Target, a cation efflux protein cytoplasmic domain-containing protein from the TACK group: MIKVLESTLASVDGVKGIHNLRIRQAGKKIFADVHLEVDRKLTVKEAHSICDEAERRLKQKLSNVDIVIHIEPEGEEQSQYV

Starting antibody Fv: VH: QVQLQESGPGLVKPSETLSLTCTVSGGSDSSSRYQAGWIRQPPGKGLEWIGSIDSSGSTNYNPSLKSRVTISVDTSKNQFSLKMNSMTAADTAVYYCARDRGFRYDSGSGWAPLWFAYWGQGTLVTVSS VL: QSALTQPPSVSGAPGQRVAISCTGSSANIGDGNPVHWYQQLPRTAPKLLIYGNDNRPSGVPDRFSGSQSGTSASLVITGLQPEDEADYFCQSWDDSLRGLVFGTGTKVTVL

Structure prediction before any mutation:
């Protein structure tokens, strides 16, 4: 499952990399957490658009899931919301 | 945009070493990690993966070829290379270099899902006496 | 060496739908490893067509689609056009070999 989700995120225009992709299941609910790396020169609107599309594609692969996406500039080690 | 080009000899004698170089141009060679590889195709046949290398120099080889293959990278020249020892007629093929789109993964295993977004034109290597 | 199995050839008339199967095992496709597809026009290098089972790179027409189920994958071409006449290869990762494996290849003929 992780490998397919990595490929799915790689399909999103503007995503330069990922790290800390985690999937946990508690009962019937799935929790997904991932850090997306994007171009550090993006506007807040552009970064938000990339995040929305990433979430949409992840929800197509996972049913009954809560997804948390942390957006980071490419080359940084801490997540930041843009 | 990203372009790859193979260079090296087209004719190799049996038992000798093949040496090929792939030069990457036209794209961003940013700090993003990437994986590159060598793939060959005998005339009229399918594709065979030879091995891969990442931008840090970590390698992964086809087990059936591993004993005679070395792949290396020179990031200062935007090049990566293939050496294959003990060539035989069965090694006659078109040799391709290829690489991914530069997508960074958190996995440190060196086996991350690899697909080849960019390919060189291919170079025919004939092994004949 | 283990390869992913594809039919040697498929054919269709312009405008029709063709499907290419890619049959693997529990060590590759069946272990959740994604499948990628390449198109190889005559005397040219392969070109990435589909990656991660069903993702199209920019510039690939939406008449190409991919899917995966169990130990197998499928590439579908709808609205077949003369320029689609080519060889098609699938590719995945094999956990038992710890390496990449390509499919045996399928020649698509446009009638």
């Amino acid at each position: 499952m992780i490998k397919v989700l990595e490929s799915t995120l790689a399909s999103v225009d503007g995503v330069k990399g990922i790290h800390n992709l985690r999937i946990r299941q508690a009962g019937k609910k799935i929790f997904a957490d991932v850090h997306l790396e994007v171009d550090r020169k993006l506007t807040v609107k552009e970064a938000h658009s990339i995040c929305d599309e990433a979430e949409r594609r992840l929800k197509q692969k996972l049913s009954n899931v809560d997804i948390v996406i942390h957006i980071e500039p490419e080359g940084e080690e801490q997540s930041q919301y843009v | 945009q990203v372009q790859l080009q193979e260079s090296g000899p087209g004719l190799v004698k049996p038992s000798e070493t093949l040496s090929l170089t792939c030069t990457v141009s036209g794209g961003s060679d940013s700090s993003s990690r990437y994986q590159a590889g060598w793939i060959r195709q005998p005339p009229g046949k399918g594709l065979e993966w030879i091995g891969s290398i990442d931008s840090s120099g970590s390698t992964n080889y086809n087990p059936s070829l591993k004993s005679r293959v070395t792949i290396s990278v020179d990031t200062s020249k935007n090049q990566f290379s293939l050496k294959m020892n003990s060539m035989t007629a069965a090694d006659t093929a078109v040799y391709y270099c290829a690489r991914d789109r530069g997508f960074r993964y958190d996995s440190g295993s060196g086996w991350a899902p690899l697909w080849f977004a960019y390919w060189g034109q291919g170079t025919l290597v004939t092994v004949s006496s | 060496q283990s390869a992913l199995t594809q039919p040697p050839s498929v054919s269709g008339a312009p405008g029709q739908r063709v499907a290419i199967s890619c049959t693997g095992s529990s060590a590759n496709i069946g272990d959740g490893n994604p499948v990628h597809w390449y198109q190889q026009l005559p005397r040219t290098a392969p070109k990435l067509l589909i990656y991660g089972n069903d993702n199209r790179p920019s510039g690939v027409p939406d008449r190409f689609s991919g899917s995966q189920s169990g130990t197998s994958a499928s590439l579908v071409i709808t609205g077949l056009q003369p320029e689609d006449e080519a060889d098609y290869f699938c590719q995945s990762w094999d956990d038992s070999l710890r390496g990449l494996v390509f499919g045996t290849g399928t020649k698509v003929t446009v009638l």

Binder residues carry H: for the heavy chain or L: for the light chain and are numbered sequentially along each, not by an antibody scheme. Target residues have no prefix.

The site spans a helix running through K3, E6, S7, A10 and S11, a loop with V12 and V15, a strand from K16 to H19, and the nearby E37, R57 and K61. CDR-H3 follows the strand and reaches onto the helix, while the light chain meets K3, S11 and K61. All structures and binding effects here are computed, and none has been tested by experiment. Each variant is made from, and compared with, the best design so far, called the template.

Variant 1 combines L:N53D and L:N55F in CDR-L2. L:N53 only grazes V4, and L:N55 rests against S11. The pair is a predicted gain for binding and becomes the template. L:D53 forms a salt bridge with K61, while L:F55 keeps S11 and extends to R57 and K61. The backbone of L:G52 also hydrogen-bonds to K61. A carboxylate and a ring both plausibly suit this basic patch, one matching its charge and the other covering its long side chains, but their contributions are not separated.

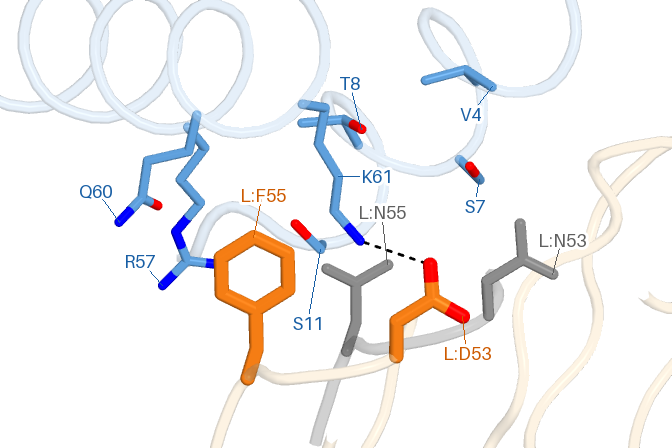
L:N53D and L:N55F near target V4, S11, R57 and K61, with old side chains in gray, new ones in orange and target residues in blue. Each close-up shows one of several predicted models, with close polar atoms joined by dashes; a bond that most other predictions lack is treated as absent in the text.

Variant 2 pairs L:G32I with L:D53S. L:G32, in CDR-L1, brushes K3 and V4, and L:D53 holds the salt bridge to K61. Together they make the binder bind far worse in the prediction. The model finds no reliable pose, so there are no new contacts to read. Serine gives up the charge and isoleucine may crowd a spot fitted to glycine, and either could be responsible.

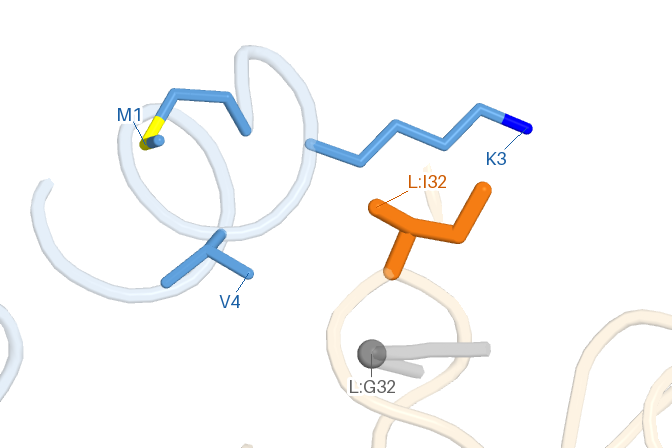
L:G32I with target M1, K3 and V4.

Variant 3 is H:R101M in CDR-H3, where the arginine hydrogen-bonds to the backbone of A10, V12 and V15. This variant is predicted to engage the target far less strongly than the template does. Its position on the target becomes uncertain. Methionine is long and flexible but has neither a charge nor a side-chain donor, which suggests that the carbonyls at the end of this helix need a polar partner.

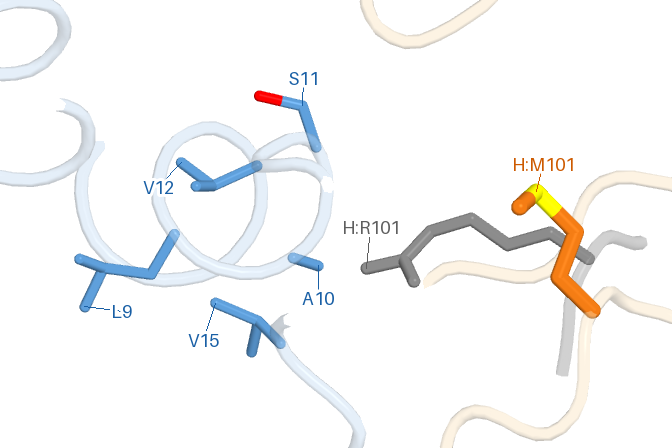
H:R101M with target A10, V12 and V15.

Variant 4 carries H:R101I and H:D106S. The arginine makes the same backbone bonds, while H:D106 pairs backbone to backbone with I18 and lies against H19. Should the binder carry both, its affinity is expected to fall steeply. Again no dependable complex emerges. Isoleucine cannot replace the arginine's hydrogen bonds, which may be explanation enough, and the effect of the serine stays unknown.

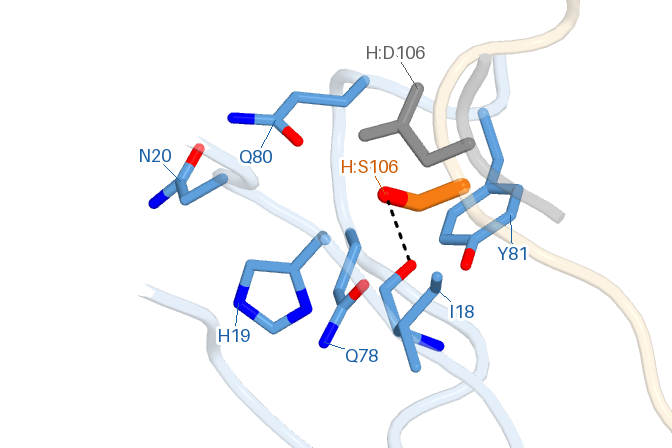
H:D106S with target I18, H19 and N20.

Variant 5 is H:S107G, at a CDR-H3 position with no lasting target contact. With it, the modelled binder holds the target about as firmly, and the template stays. Glycine makes no steady contact either. H:Y105 trades A10 for I18 and a hydrogen bond to E6, and H:F103 leaves L9. The loop seems to resettle at little net cost.

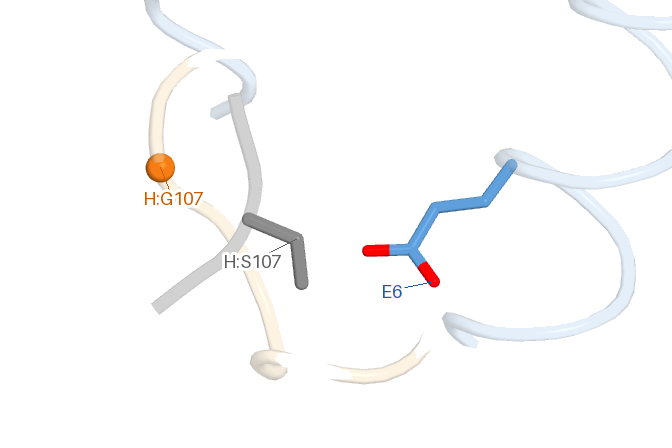
H:S107G with target E6.

Variant 6 is L:Y51D. This framework tyrosine lies against S11 and hydrogen-bonds to its backbone. Incorporating the aspartate is predicted to leave affinity about where it is, so it is not adopted. L:D51 still touches S11 but lacks the hydrogen bond. H:R101 loses V12 and V15 and H:W115 loses A10, while H:D106 gains contacts with E6, I18 and L21. These changes may offset one another.

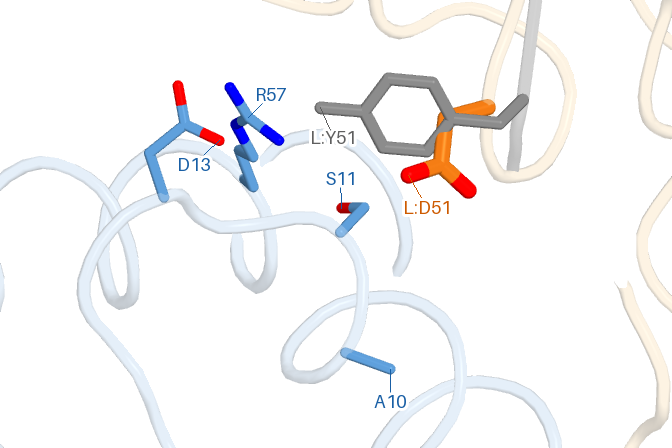
L:Y51D with target A10, S11, D13 and R57.

Variant 7 is H:D106N, replacing the aspartate that pairs with the I18 backbone and touches H19. The replacement is computed to be roughly binding-neutral, and the template stands. H:N106 only skims I18 and H19. The thinner contacts do not explain the level result, though it suggests that a negative charge is dispensable here.

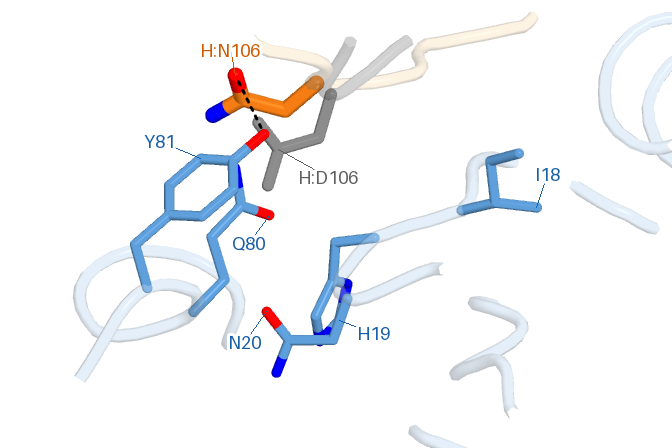
H:D106N with target I18, H19 and N20.

Variant 8 is L:D31Y in CDR-L1, where the template's aspartate forms a salt bridge with K3. The replacement makes the binder bind worse in the model. L:Y31 makes only glancing contact with M1 and V4, and the salt bridge from L:D95 in CDR-L3 to K3 disappears too. K3 appears to favor a cluster of acids, for which a loosely placed ring is a poor substitute.

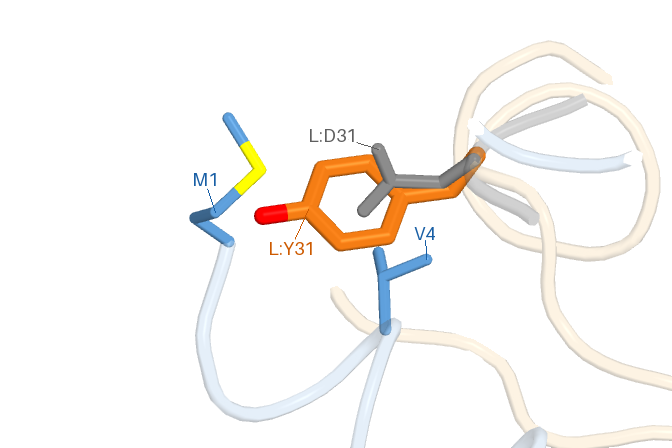
L:D31Y with target M1 and V4, the old binder laid onto the new pose.

Variant 9 is H:P113L in CDR-H3, where the proline sits against S7. This variant is predicted to engage the target more strongly than the template does, and takes its place. L113 of the heavy chain reaches K3 and E6. The H:D106 backbone gains a hydrogen bond to E6 and L:F55 adds T8, while H:W111 leaves K3 and L:P34 slips from S7. Leucine probably covers the carbon stems of the helix's charged side chains better, and removing proline may also let the loop adjust.

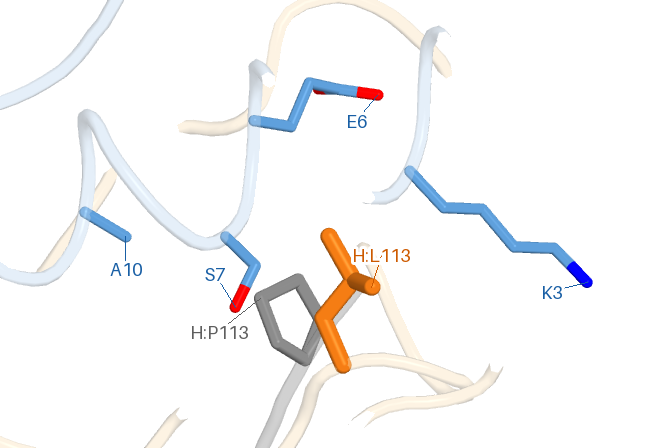
H:P113L with target K3, E6, S7 and A10.

Variant 10 joins H:R101P to L:Y51R. The old arginine bonds to the backbone of A10, V12 and V15, and the tyrosine touches S11 and bonds to its backbone. Should the binder carry this pair, its modelled affinity falls. The pose shifts, H:P101 has no steady contact, and L:R51 takes up a hydrogen bond to the A10 backbone. L:D54 gains a salt bridge with R57, but H:F103, H:Y105 and H:D106 lose contacts with the helix. The new arginine may stand in for the old one, though only partly.

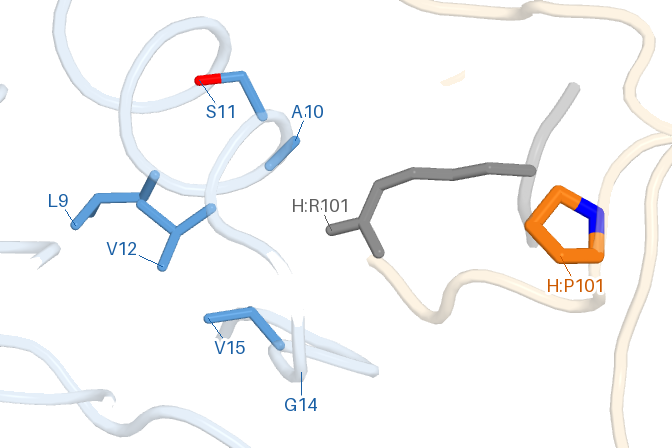
H:R101P with target A10, V12 and V15.

Variant 11 combines H:A36S in CDR-H1 with the reversion L:F55N. The alanine has no regular target contact, whereas the phenylalanine spans T8, S11, R57 and K61. With both replacements, the binder is predicted to hold the target less firmly. H:S36 makes no steady contact, and L:N55 retains only S11. Lost ring coverage is the likelier cause, in line with variant 1, although an indirect effect of the serine cannot be excluded.

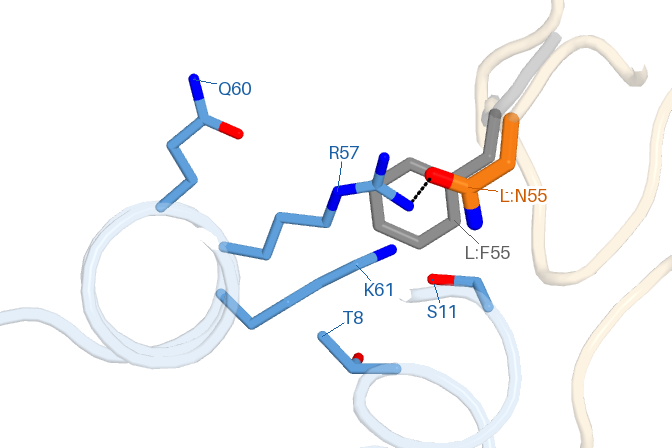
L:F55N with target T8, S11, R57 and K61.

Variant 12 is H:R101Y, again replacing the donor to the A10, V12 and V15 backbone. Incorporating it is expected to reduce affinity sharply. H:Y101 finds no lasting partner, and a new hydrogen bond from H:S107 to E6 does not compensate. Tyrosine has a donor, but a neutral hydroxyl on a rigid ring seems unable to serve these carbonyls as a flexible cation does.

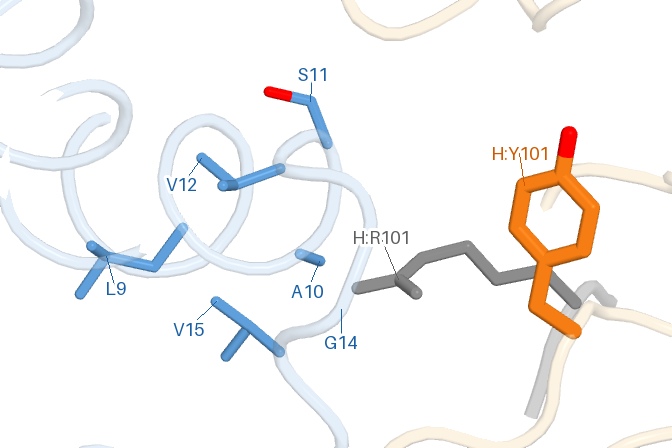
H:R101Y with target A10, V12 and V15.

Variant 13 pairs H:R101K with H:D106Y. The arginine has its usual backbone partners. The aspartate now touches I18, H19 and L21, with hydrogen bonds to E6 and the backbone of N20 and L21. The pair is a predicted loss for binding. H:K101 keeps the bonds to A10, V12 and V15. H:Y106 keeps the packing and the backbone bond to E6 but drops the bonds to N20 and L21. H:S107 gains bonds to E6, while H:D29 comes close to the like-charged E74. The cost could lie in lysine's smaller head group, the lost aspartate bonds or that repulsion.

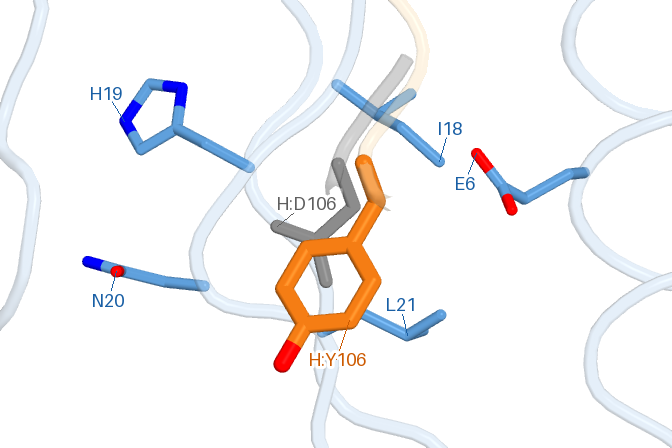
H:D106Y with target E6, I18, H19, N20 and L21.

Variant 14 carries H:L113V and L:N33D. The leucine lies against K3 and E6, and the CDR-L1 asparagine hydrogen-bonds to K3. Together they make the binder bind about the same in the prediction, and neither is kept. H:V113 touches K3 and S7, L:D33 forms a salt bridge with K3, and H:D106 loses its bond to E6. The added charge pair may balance the shorter side chain, or both replacements may matter little.

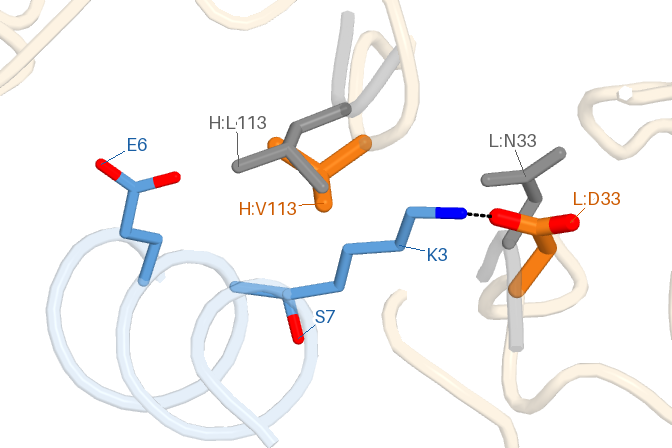
H:L113V and L:N33D with target K3, E6 and S7.

Variant 15 is H:S107A, at a serine that now just brushes E6. This variant is computed to engage the target about as strongly as the template does, and the serine stays. The alanine has no steady contact. As with glycine, losing the hydroxyl seems to cost little at this peripheral position.

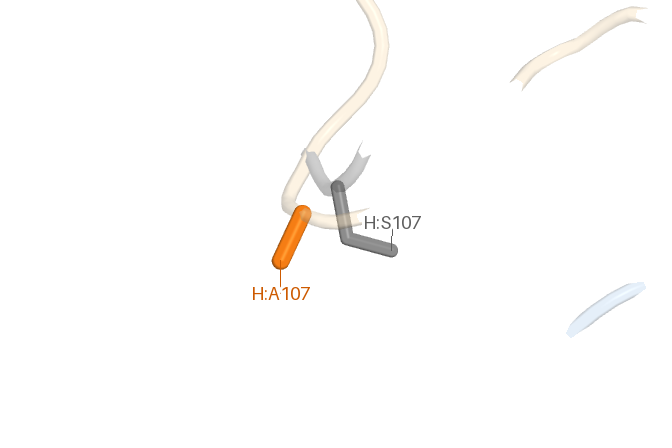
H:S107A, with no target residue close enough to be drawn.

Variant 16 combines H:A112Y in CDR-H3 with L:P34A in CDR-L1. The alanine has no consistent target contact, and the proline grazes S7. Should the binder carry both, its predicted affinity rises, and this becomes the template. H:Y112 lies against K3 and E6 and hydrogen-bonds to E6, while L:A34 still only grazes S7. H:Y105 gains I18 and its own bond to E6. Against that, H:R101 loses V12, H:F103 loses L9 and V15, and H:D29 nears E74. The tyrosine's mix of ring and hydroxyl plausibly suits this charged helix face, but it is not tested apart from L:P34A.

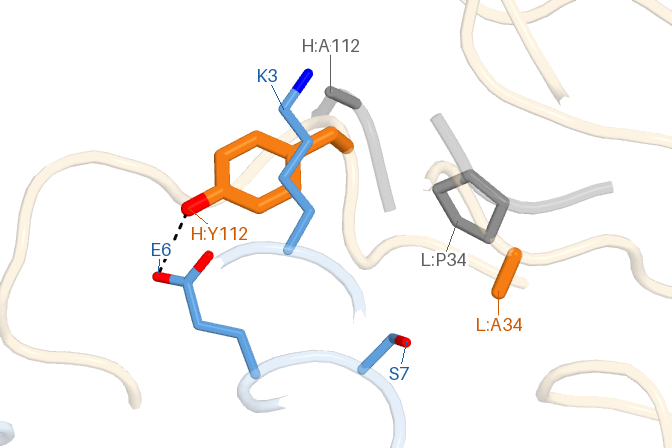
H:A112Y and L:P34A with target K3, E6 and S7.

Variant 17 pairs L:G52E with L:F55Y in CDR-L2. The glycine backbone hydrogen-bonds to K61, and the phenylalanine covers S11, V12 and R57. With these, the modelled binder holds the target far less firmly. The pose shifts, L:E52 presses against S7 and S11 in place of the K61 bond, and L:Y55 keeps S11 and R57 but not V12. H:W115 comes away from A10 and S11. A side chain at L:52 may wedge the binder off the helix, although the added tyrosine hydroxyl could contribute.

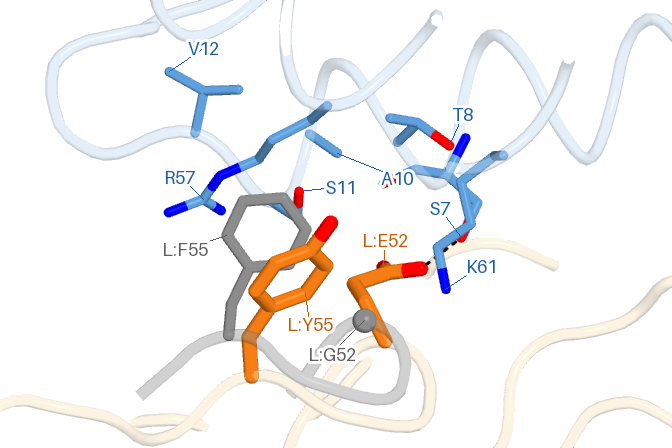
L:G52E and L:F55Y with target S7, S11, V12, R57 and K61.

The best design overall is variant 16, carrying H:A112Y, H:P113L, L:P34A, L:N53D and L:N55F. It is predicted to bind far better than the starting antibody, with a confidently modelled interface.

Final Fv: VH: QVQLQESGPGLVKPSETLSLTCTVSGGSDSSSRYQAGWIRQPPGKGLEWIGSIDSSGSTNYNPSLKSRVTISVDTSKNQFSLKMNSMTAADTAVYYCARDRGFRYDSGSGWYLLWFAYWGQGTLVTVSS VL: QSALTQPPSVSGAPGQRVAISCTGSSANIGDGNAVHWYQQLPRTAPKLLIYGDDFRPSGVPDRFSGSQSGTSASLVITGLQPEDEADYFCQSWDDSLRGLVFGTGTKVTVL

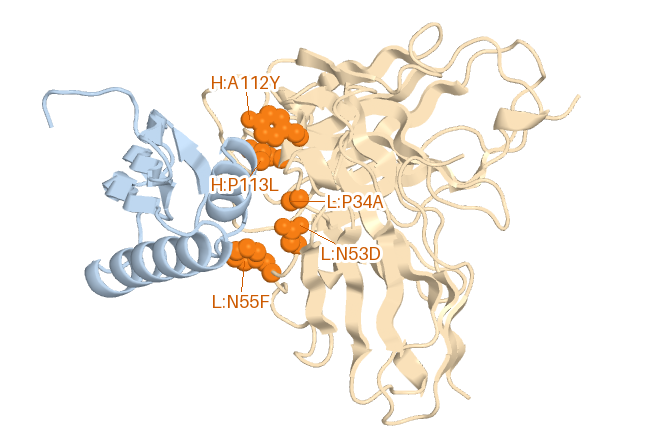
The whole final complex, with the target in pale blue, the binder in pale orange and side chains that differ from the start as orange spheres.

Against this target, the predictions favor arginine at H:101, donating to the backbone at the end of the helix, where A10 is the partner that persists. Every variant replacing it fares worse, and only lysine preserves its bonds. Next to it, the design keeps H:F103 across A10 and K16 to I18, backbone pairing from H:R104 and H:D106 to the strand, a salt bridge from H:R104 to E37, and H:W115 over A10 and S11. Of these four, only H:106 is varied, and it tolerates asparagine.

On the helix face at K3, E6 and S7, the predictions favor nonpolar bulk at H:113 and tyrosines at H:105 and H:112 that can both pack and bond to E6. The basic residues are best met by acids, with L:D31 and L:D95 at K3 and L:D53 and L:D54 at the R57 and K61 patch, alongside a phenylalanine at L:55. Small residues are interchangeable at H:107, and L:51 accepts aspartate.

The changes to avoid are an uncharged residue at H:101 and trading L:D31 for a ring. Adding bulk at L:G32 or L:G52, removing the acid at L:53 and shrinking L:F55 also look risky, though that evidence comes only from paired replacements.